A tyrosine on a β-strand, followed in sequence by a phenylalanine and an alanine, marked the binding site on the target, an Imm1 family immunity protein from uncultured Jatrophihabitans sp. None of the binders was made or assayed, and all structures and binding effects were computed.

Target sequence: MTDVTMTWDGDDGEVVNPPVEELVRRIRALDGQRLTIVTLQSETGYFAVGGSAFDGLVVYADLGDGDFWSVLSPVTSSTRTVTVVAGGQPGDYEERLVTTAEVAVSAATQFLASGTLSGDAEWIKS

Starting 66-residue minibinder: MPKVKLHFAQPGTESEWFTFEQAKELLKDLSEWTKRELERWEKRGKEVYLFVPVKIDPSLIEKVKQ

The predicted pose of the binder on its target:
Amino acid sequence: MTDVTMTWDGDDGEVVNPPVEELVRRIRALDGQRLTIVTLQSETGYFAVGGSAFDGLVVYADLGDGDFWSVLSPVTSSTRTVTVVAGGQPGDYEERLVTTAEVAVSAATQFLASGTLSGDAEWIKS
Amino acid sequence: MPKVKLHFAQPGTESEWFTFEQAKELLKDLSEWTKRELERWEKRGKEVYLFVPVKIDPSLIEKVKQ
């Protein structure tokens, strides 16, 4: 099947083949507290955005090729860690892996549309 | 025999395929959302991916795969 399922925490909701406007709204609503993750799941791929649209987001993708990819921050290369809550679970992330809402939204929209990594973001293999 | 690929956010642990039974044991102490997400996809009977936002002790991974 070619369906994409969006899931999120908070009320544990789910939408199959979400409108792009709903995907964007849910990513921008992430607050790192009650709402901490949005995922996109397809038959061959996976995309996750976790954290806070205001304080920083971690972004990961798997295209079904065996590798898991992370978005790099557009603003820092620091390897000092900060705490990000994703999926209700606190984790320590290097600052260079913590990106902005604008980068996360762009990457998620590309993944929803085409199942590919956004060329507008810098990705590293995790 | 559906499986789940676990993606670990923390360095030092590569993504790996598990049975749902193995994944339930591995993730049993994580957030309630993580556990409910695992159950959501198990009921669908498909191979799926799941993000694990913490480092998992490699010895625990080895134990659940025995």

Each mutant carried one substitution in the binder and was compared with the template, the best design up to that point.

## Tryptophan 33 to tyrosine

Binder Trp33, in helix 2, lay against target Asp9, Ile37, Thr39 and Gly87 and hydrogen-bonded to the Trp8 backbone. Tyrosine was predicted to leave complex formation essentially unaffected, and the template was retained. The smaller ring lost the hydrogen bond and Thr39 but packed against Trp8, apparently an even exchange.

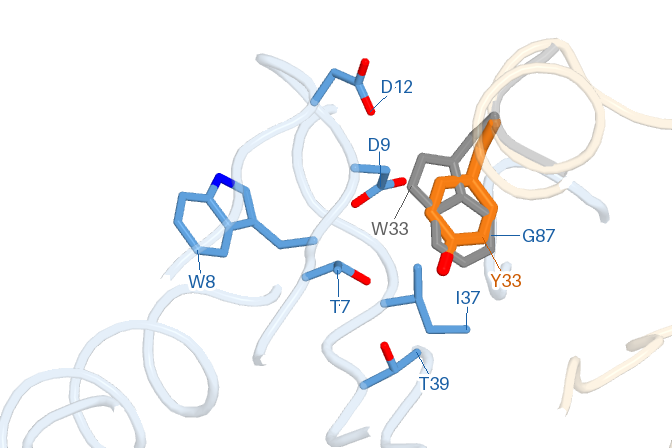
Tryptophan 33 (gray) to tyrosine (orange), with target residues including Trp8, Ile37 and Thr39 in blue. Each close-up shows one of several predicted models, with close polar atoms joined by dashes; only those that persist from model to model count as bonds in the text.

## Valine 54 to proline

Binder Val54, in the loop after strand 3, rested on target Gln89. With proline, the binder was expected to bind more avidly, and this mutant became the template. Pro54 contacted target Gly91 and Tyr93 instead. Its ring restricts the backbone and may have held the loop against that strand.

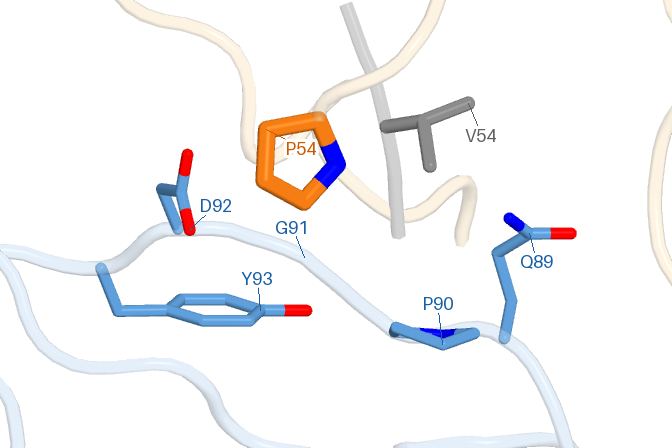
Valine 54 to proline, beside target Gln89, Gly91 and Tyr93.

## Tryptophan 33 to tyrosine with Pro54

In the new template, Trp33 retained its packing but lacked the bond to target Trp8. Against this baseline, tyrosine lowered predicted affinity and was not adopted. It again lost target Thr39, this time without gaining Trp8, which may explain the different outcome.

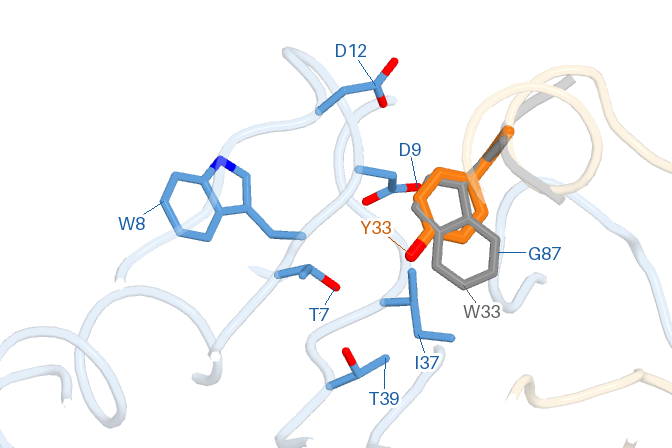
Tryptophan 33 to tyrosine, near target Asp9, Ile37, Thr39 and Gly87.

## Serine 31 to alanine

Binder Ser31, a loop residue, touched target Gly88 and hydrogen-bonded to the Gly87 backbone and, through its own backbone, to Gln89. Alanine did essentially nothing to modelled binding, and serine stayed. The Gly87 bond disappeared while the other contacts survived and packing on Gln89 was added, suggesting that the hydroxyl was dispensable.

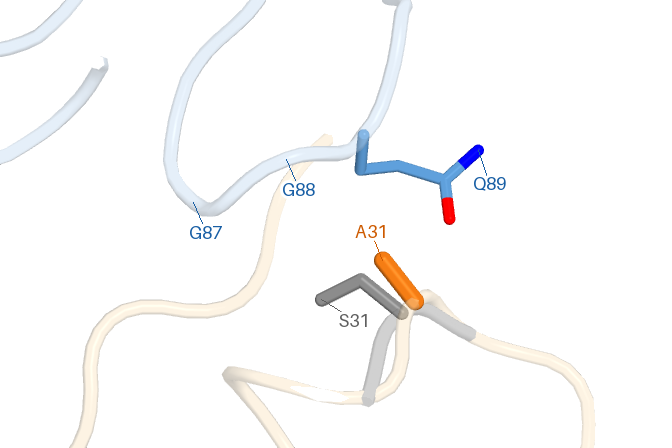
Serine 31 to alanine, beside target Gly87, Gly88 and Gln89.

## Proline 54 to isoleucine

Binder Pro54 lay against target Gly91 and Tyr93. Isoleucine was predicted to disfavor complex formation, so proline remained. Like the original valine, Ile54 touched only target Gln89, consistent with a preference for proline's geometry over branched hydrophobic bulk.

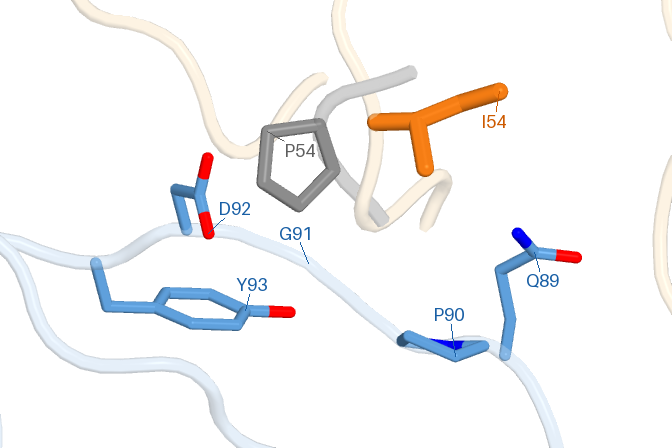
Proline 54 to isoleucine, near target Gln89, Gly91 and Tyr93.

## Glutamate 37 to lysine

Binder Glu37, in helix 2, hydrogen-bonded to target Thr7. The lysine mutant was expected to bind less avidly and was set aside. Lys37 bonded to both Thr7 and Thr39, but binder Trp33, Arg36 and Arg40 each lost a packing contact. Another positive charge beside these arginines may have unsettled the helix face.

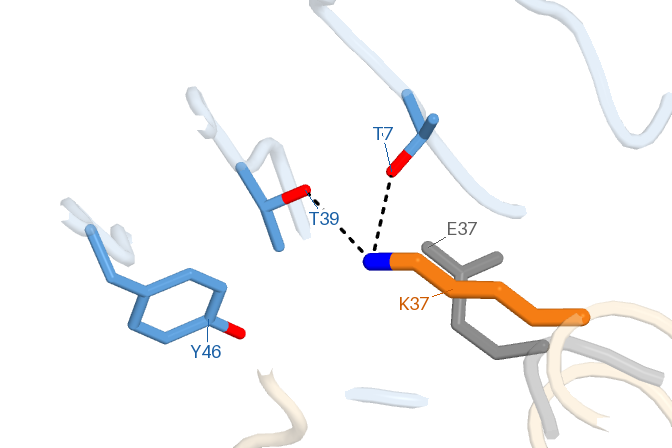
Glutamate 37 to lysine, with target Thr7, Thr39 and Tyr46.

## Phenylalanine 8 to leucine

Binder Phe8, in strand 1, only grazed target Phe68 and Ser126. Relative to the template, leucine sharply lowered predicted affinity and was discarded. Leu8 made no persistent target contact, and neighboring binder His7 lost its hydrogen bond and packing with target Asp62. Phe8 probably helped position the strand.

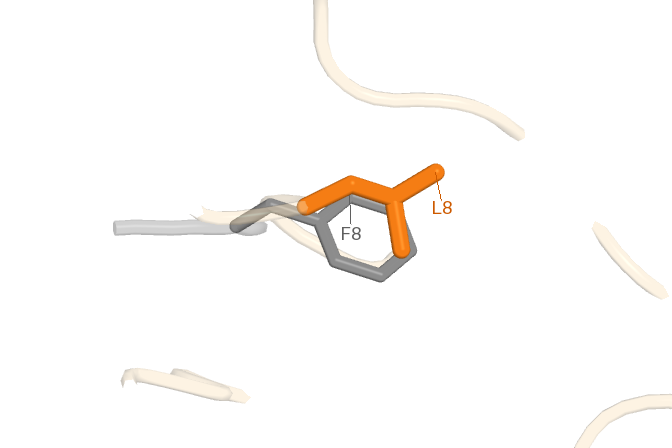
Phenylalanine 8 to leucine, with no target residue near enough to draw.

## Tryptophan 33 to asparagine

Binder Trp33 covered target Asp9, Ile37, Thr39 and Gly87. The modelled effect of asparagine was a large reduction in binding, and tryptophan was kept. The mutant could not be placed reliably on the target. Together with the tyrosine results, this suggested that the patch needed a broad aromatic surface.

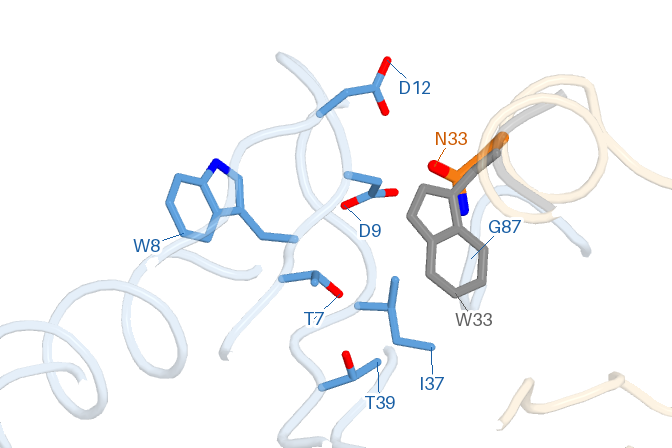
Tryptophan 33 to asparagine, shown with target Asp9, Ile37, Thr39 and Gly87.

## Phenylalanine 51 to tyrosine

Binder Phe51, in strand 3, sat among target Ile37, Tyr46, Ala48, Tyr60, Phe68 and Tyr93, with its backbone bonded to Tyr46. Tyrosine was predicted to strongly disfavor complex formation and was rejected. It hydrogen-bonded to Tyr60 but lost Ile37, Ala48 and both Tyr46 contacts. Accommodating the hydroxyl probably displaced the ring within this hydrophobic pocket.

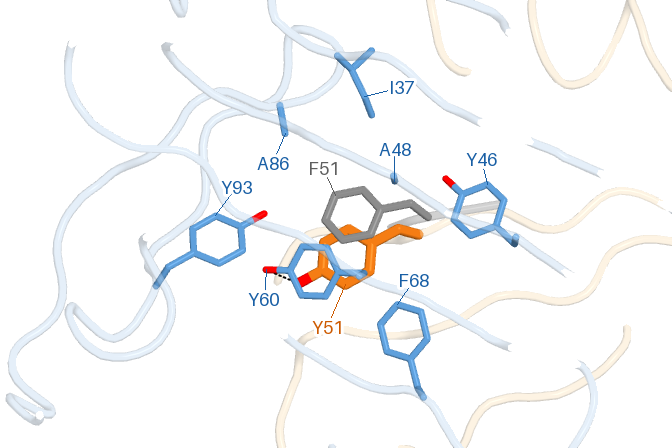
Phenylalanine 51 to tyrosine, among target Ile37, Tyr46, Ala48, Tyr60, Phe68 and Tyr93.

## Valine 48 to tryptophan

Binder Val48, in strand 3, contacted target Gln41. With tryptophan, less avid binding was expected, and the template stood. Trp48 still touched Gln41, but binder Glu37 and Arg40 lost target Thr7, and binder Trp41 lost target Thr5. The large ring may have crowded helix 2.

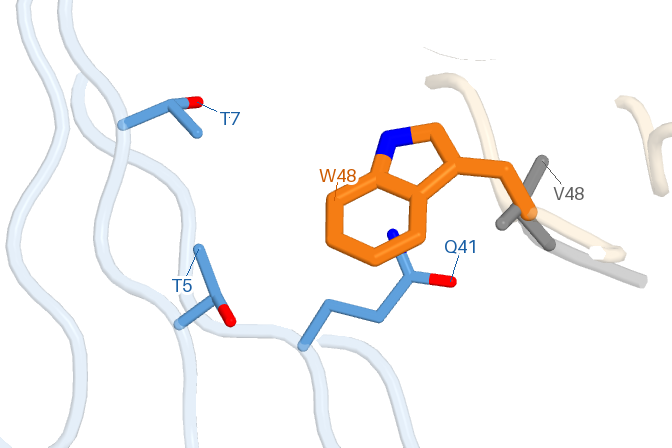
Valine 48 to tryptophan, near target Thr5, Thr7 and Gln41.

## Aspartate 29 to tyrosine

Binder Asp29, in a loop, made marginal contact with target Gln89. Tyrosine brought predicted affinity below the template's and was dropped. The ring found no stable partner on the target, and the contacts did not explain the decline.

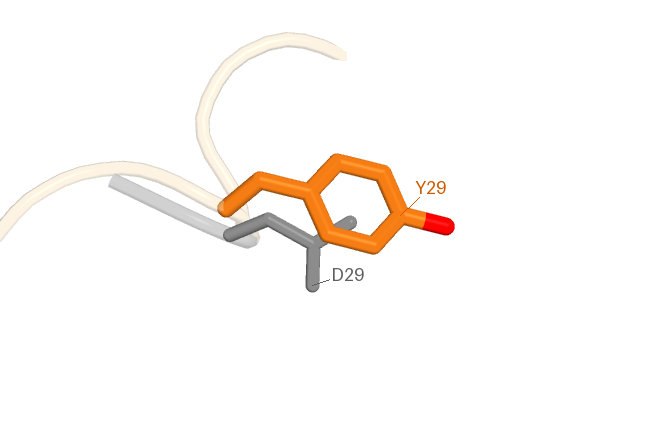
Aspartate 29 to tyrosine, with no target residue within drawing range.

## Lysine 5 to arginine

Binder Lys5, in strand 1, formed a salt bridge with target Asp62. The computed effect of arginine was to reduce binding, so lysine stayed. Arg5 left Asp62 to pack and hydrogen-bond at target Gly66, apparently a poor replacement for the charge pair.

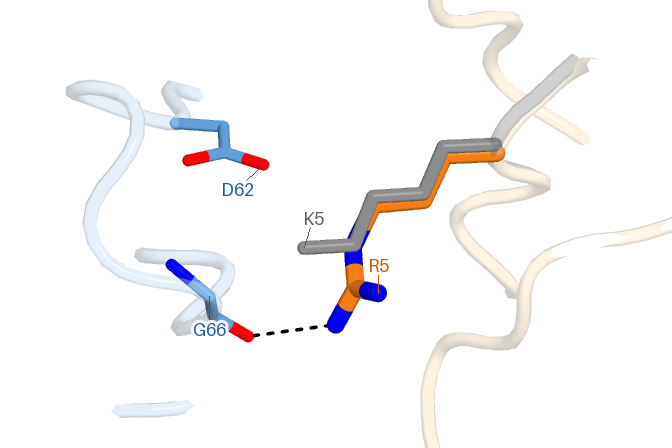
Lysine 5 to arginine, with target Asp62 and Gly66.

## Arginine 40 to tyrosine

Binder Arg40, in helix 2, touched target Thr7, bonded to the Asp12 backbone and paired with Glu14. Tyrosine was predicted to leave complex formation about the same, and the template was unchanged. Tyr40 lay against target Thr5 and Glu14, perhaps offsetting the loss of the Glu14 salt bridges from both this position and binder Arg44.

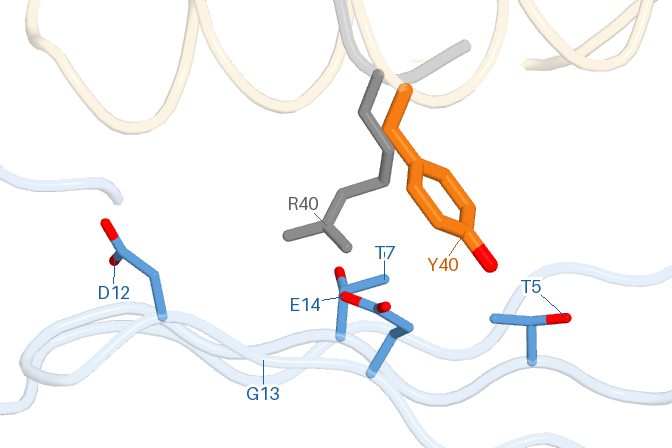
Arginine 40 to tyrosine, near target Thr5, Thr7, Asp12 and Glu14.

## Valine 48 to serine

Binder Val48 rested against target Gln41. With serine, the binder was expected to bind more avidly, and the mutant became the template. Ser48 scarcely reached Gln41, while adjacent binder Tyr49 gained a hydrogen bond to the target Glu43 backbone. That bond had also appeared with Trp48, so smaller size or polarity was the likelier cause.

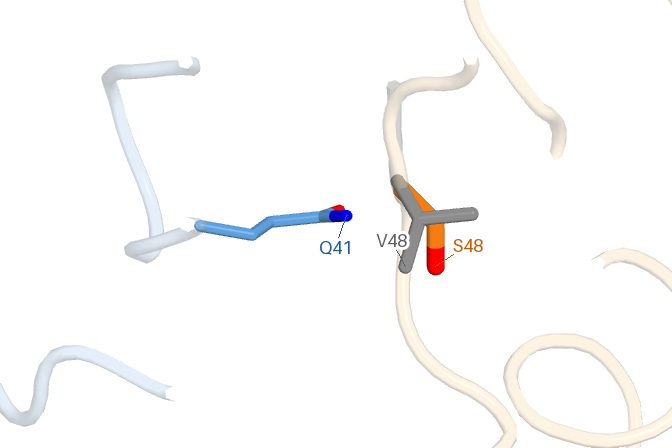
Valine 48 to serine, beside target Gln41.

## Leucine 50 to tyrosine

Binder Leu50, in strand 3, only brushed target Tyr46. Against the updated template, tyrosine greatly lowered predicted affinity and was not kept. Tyr50 remained peripheral, but binder Phe51 lost contact with target Ile37. The larger side chain may have disturbed the binder's own packing and shifted the strand.

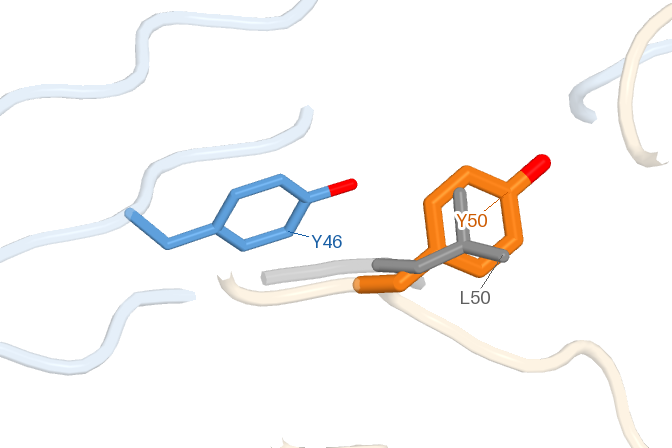
Leucine 50 to tyrosine, near target Tyr46.

## Leucine 30 to histidine

Binder Leu30, in the loop before helix 2, leaned on target Gln89. The modelled effect of histidine was to improve binding, and this mutant became the template. His30 preserved the packing and added a hydrogen bond to Gln89, as did the backbone of binder Pro54. A polar ring probably suited the glutamine amide better than leucine did.

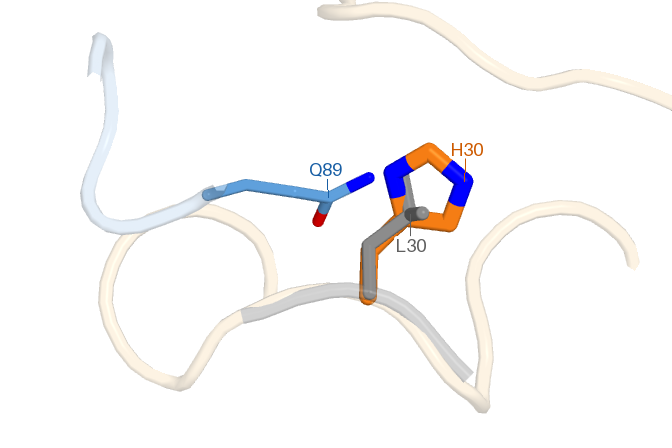
Leucine 30 to histidine, beside target Gln89.

## Glutamate 37 to asparagine

Binder Glu37 still hydrogen-bonded to target Thr7. Asparagine was predicted to disfavor complex formation severely, and glutamate was retained. Asn37 held no lasting target contact, and binder Arg40 and Trp41 lost their packing on target Thr7 and Thr5, respectively. Asparagine was probably too short and, like lysine, lacked a negative charge to balance the nearby arginines.

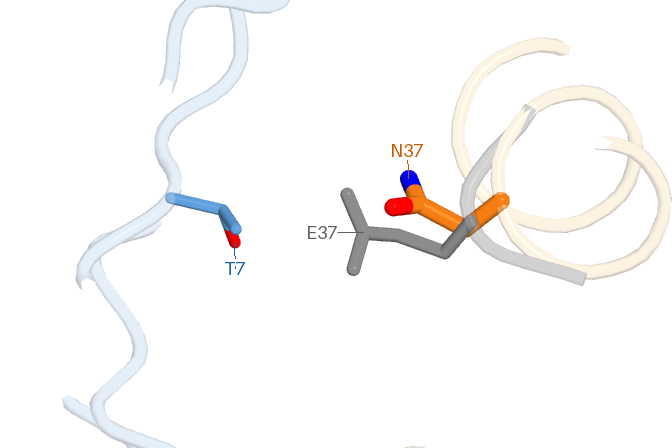
Glutamate 37 to asparagine, near target Thr7.

## Serine 31 to aspartate

Binder Ser31 contacted target Gly87, Gly88 and Gln89. The aspartate mutant was expected to bind less avidly and was not adopted. Asp31 only packed on Gln89, both hydrogen bonds were lost, and binder His30 lost its bond to Gln89. Since alanine had been tolerated, added size or charge was the probable cause.

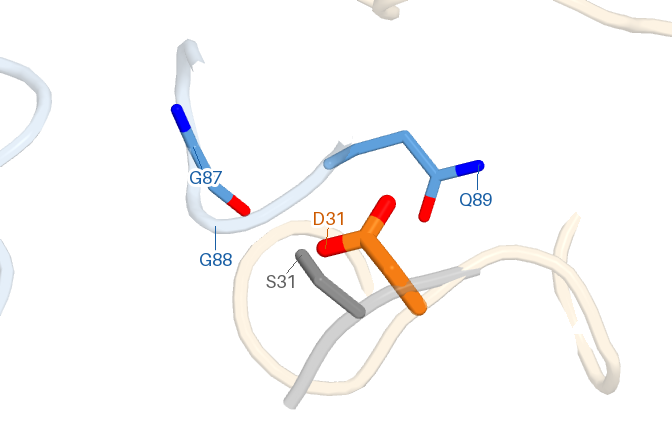
Serine 31 to aspartate, beside target Gly87, Gly88 and Gln89.

## Final design and site preferences

The best design combined valine 54 to proline, valine 48 to serine and leucine 30 to histidine. Its interface was modelled with confidence, and it was predicted to bind far better than the starting design.

Final sequence: MPKVKLHFAQPGTESEWFTFEQAKELLKDHSEWTKRELERWEKRGKESYLFVPPKIDPSLIEKVKQ

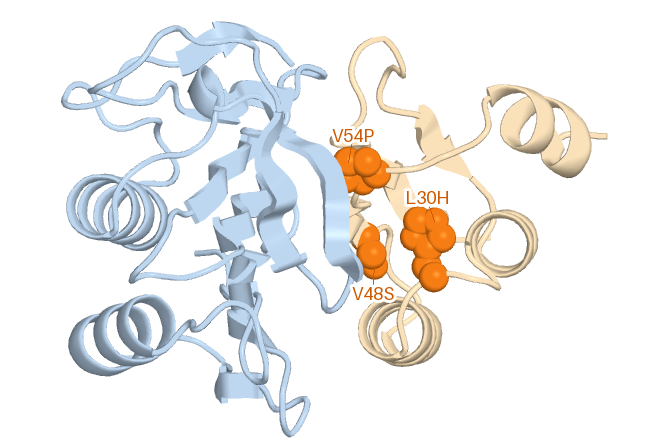
The final complex, with the target pale blue, the binder pale orange and the substituted side chains as orange spheres.

The predictions favored two aromatic anchors on the binder: Phe51 in the pocket around target Tyr46, Tyr60 and Phe68, and Trp33 over target Ile37 and Gly87. Binder Tyr49, never substituted, added contacts from target Gln41 to Tyr46. Along the target segment from Gly87 to Tyr93, the preferred binder residues were histidine at 30, serine or alanine at 31 and proline at 54. Polar contacts were best served by binder Lys5 facing target Asp62 and binder Glu37 facing target Thr7, while position 48 preferred a small polar residue and position 40 accepted arginine or tyrosine.

The predictions argued against a hydroxyl on the ring at binder position 51, smaller side chains at 33, bulk at 48, aspartate at 31, arginine at 5, and lysine or asparagine at 37. They also favored keeping binder Phe8, Asp29 and Leu50, where substitution reduced modelled binding even though these residues hardly touched the target.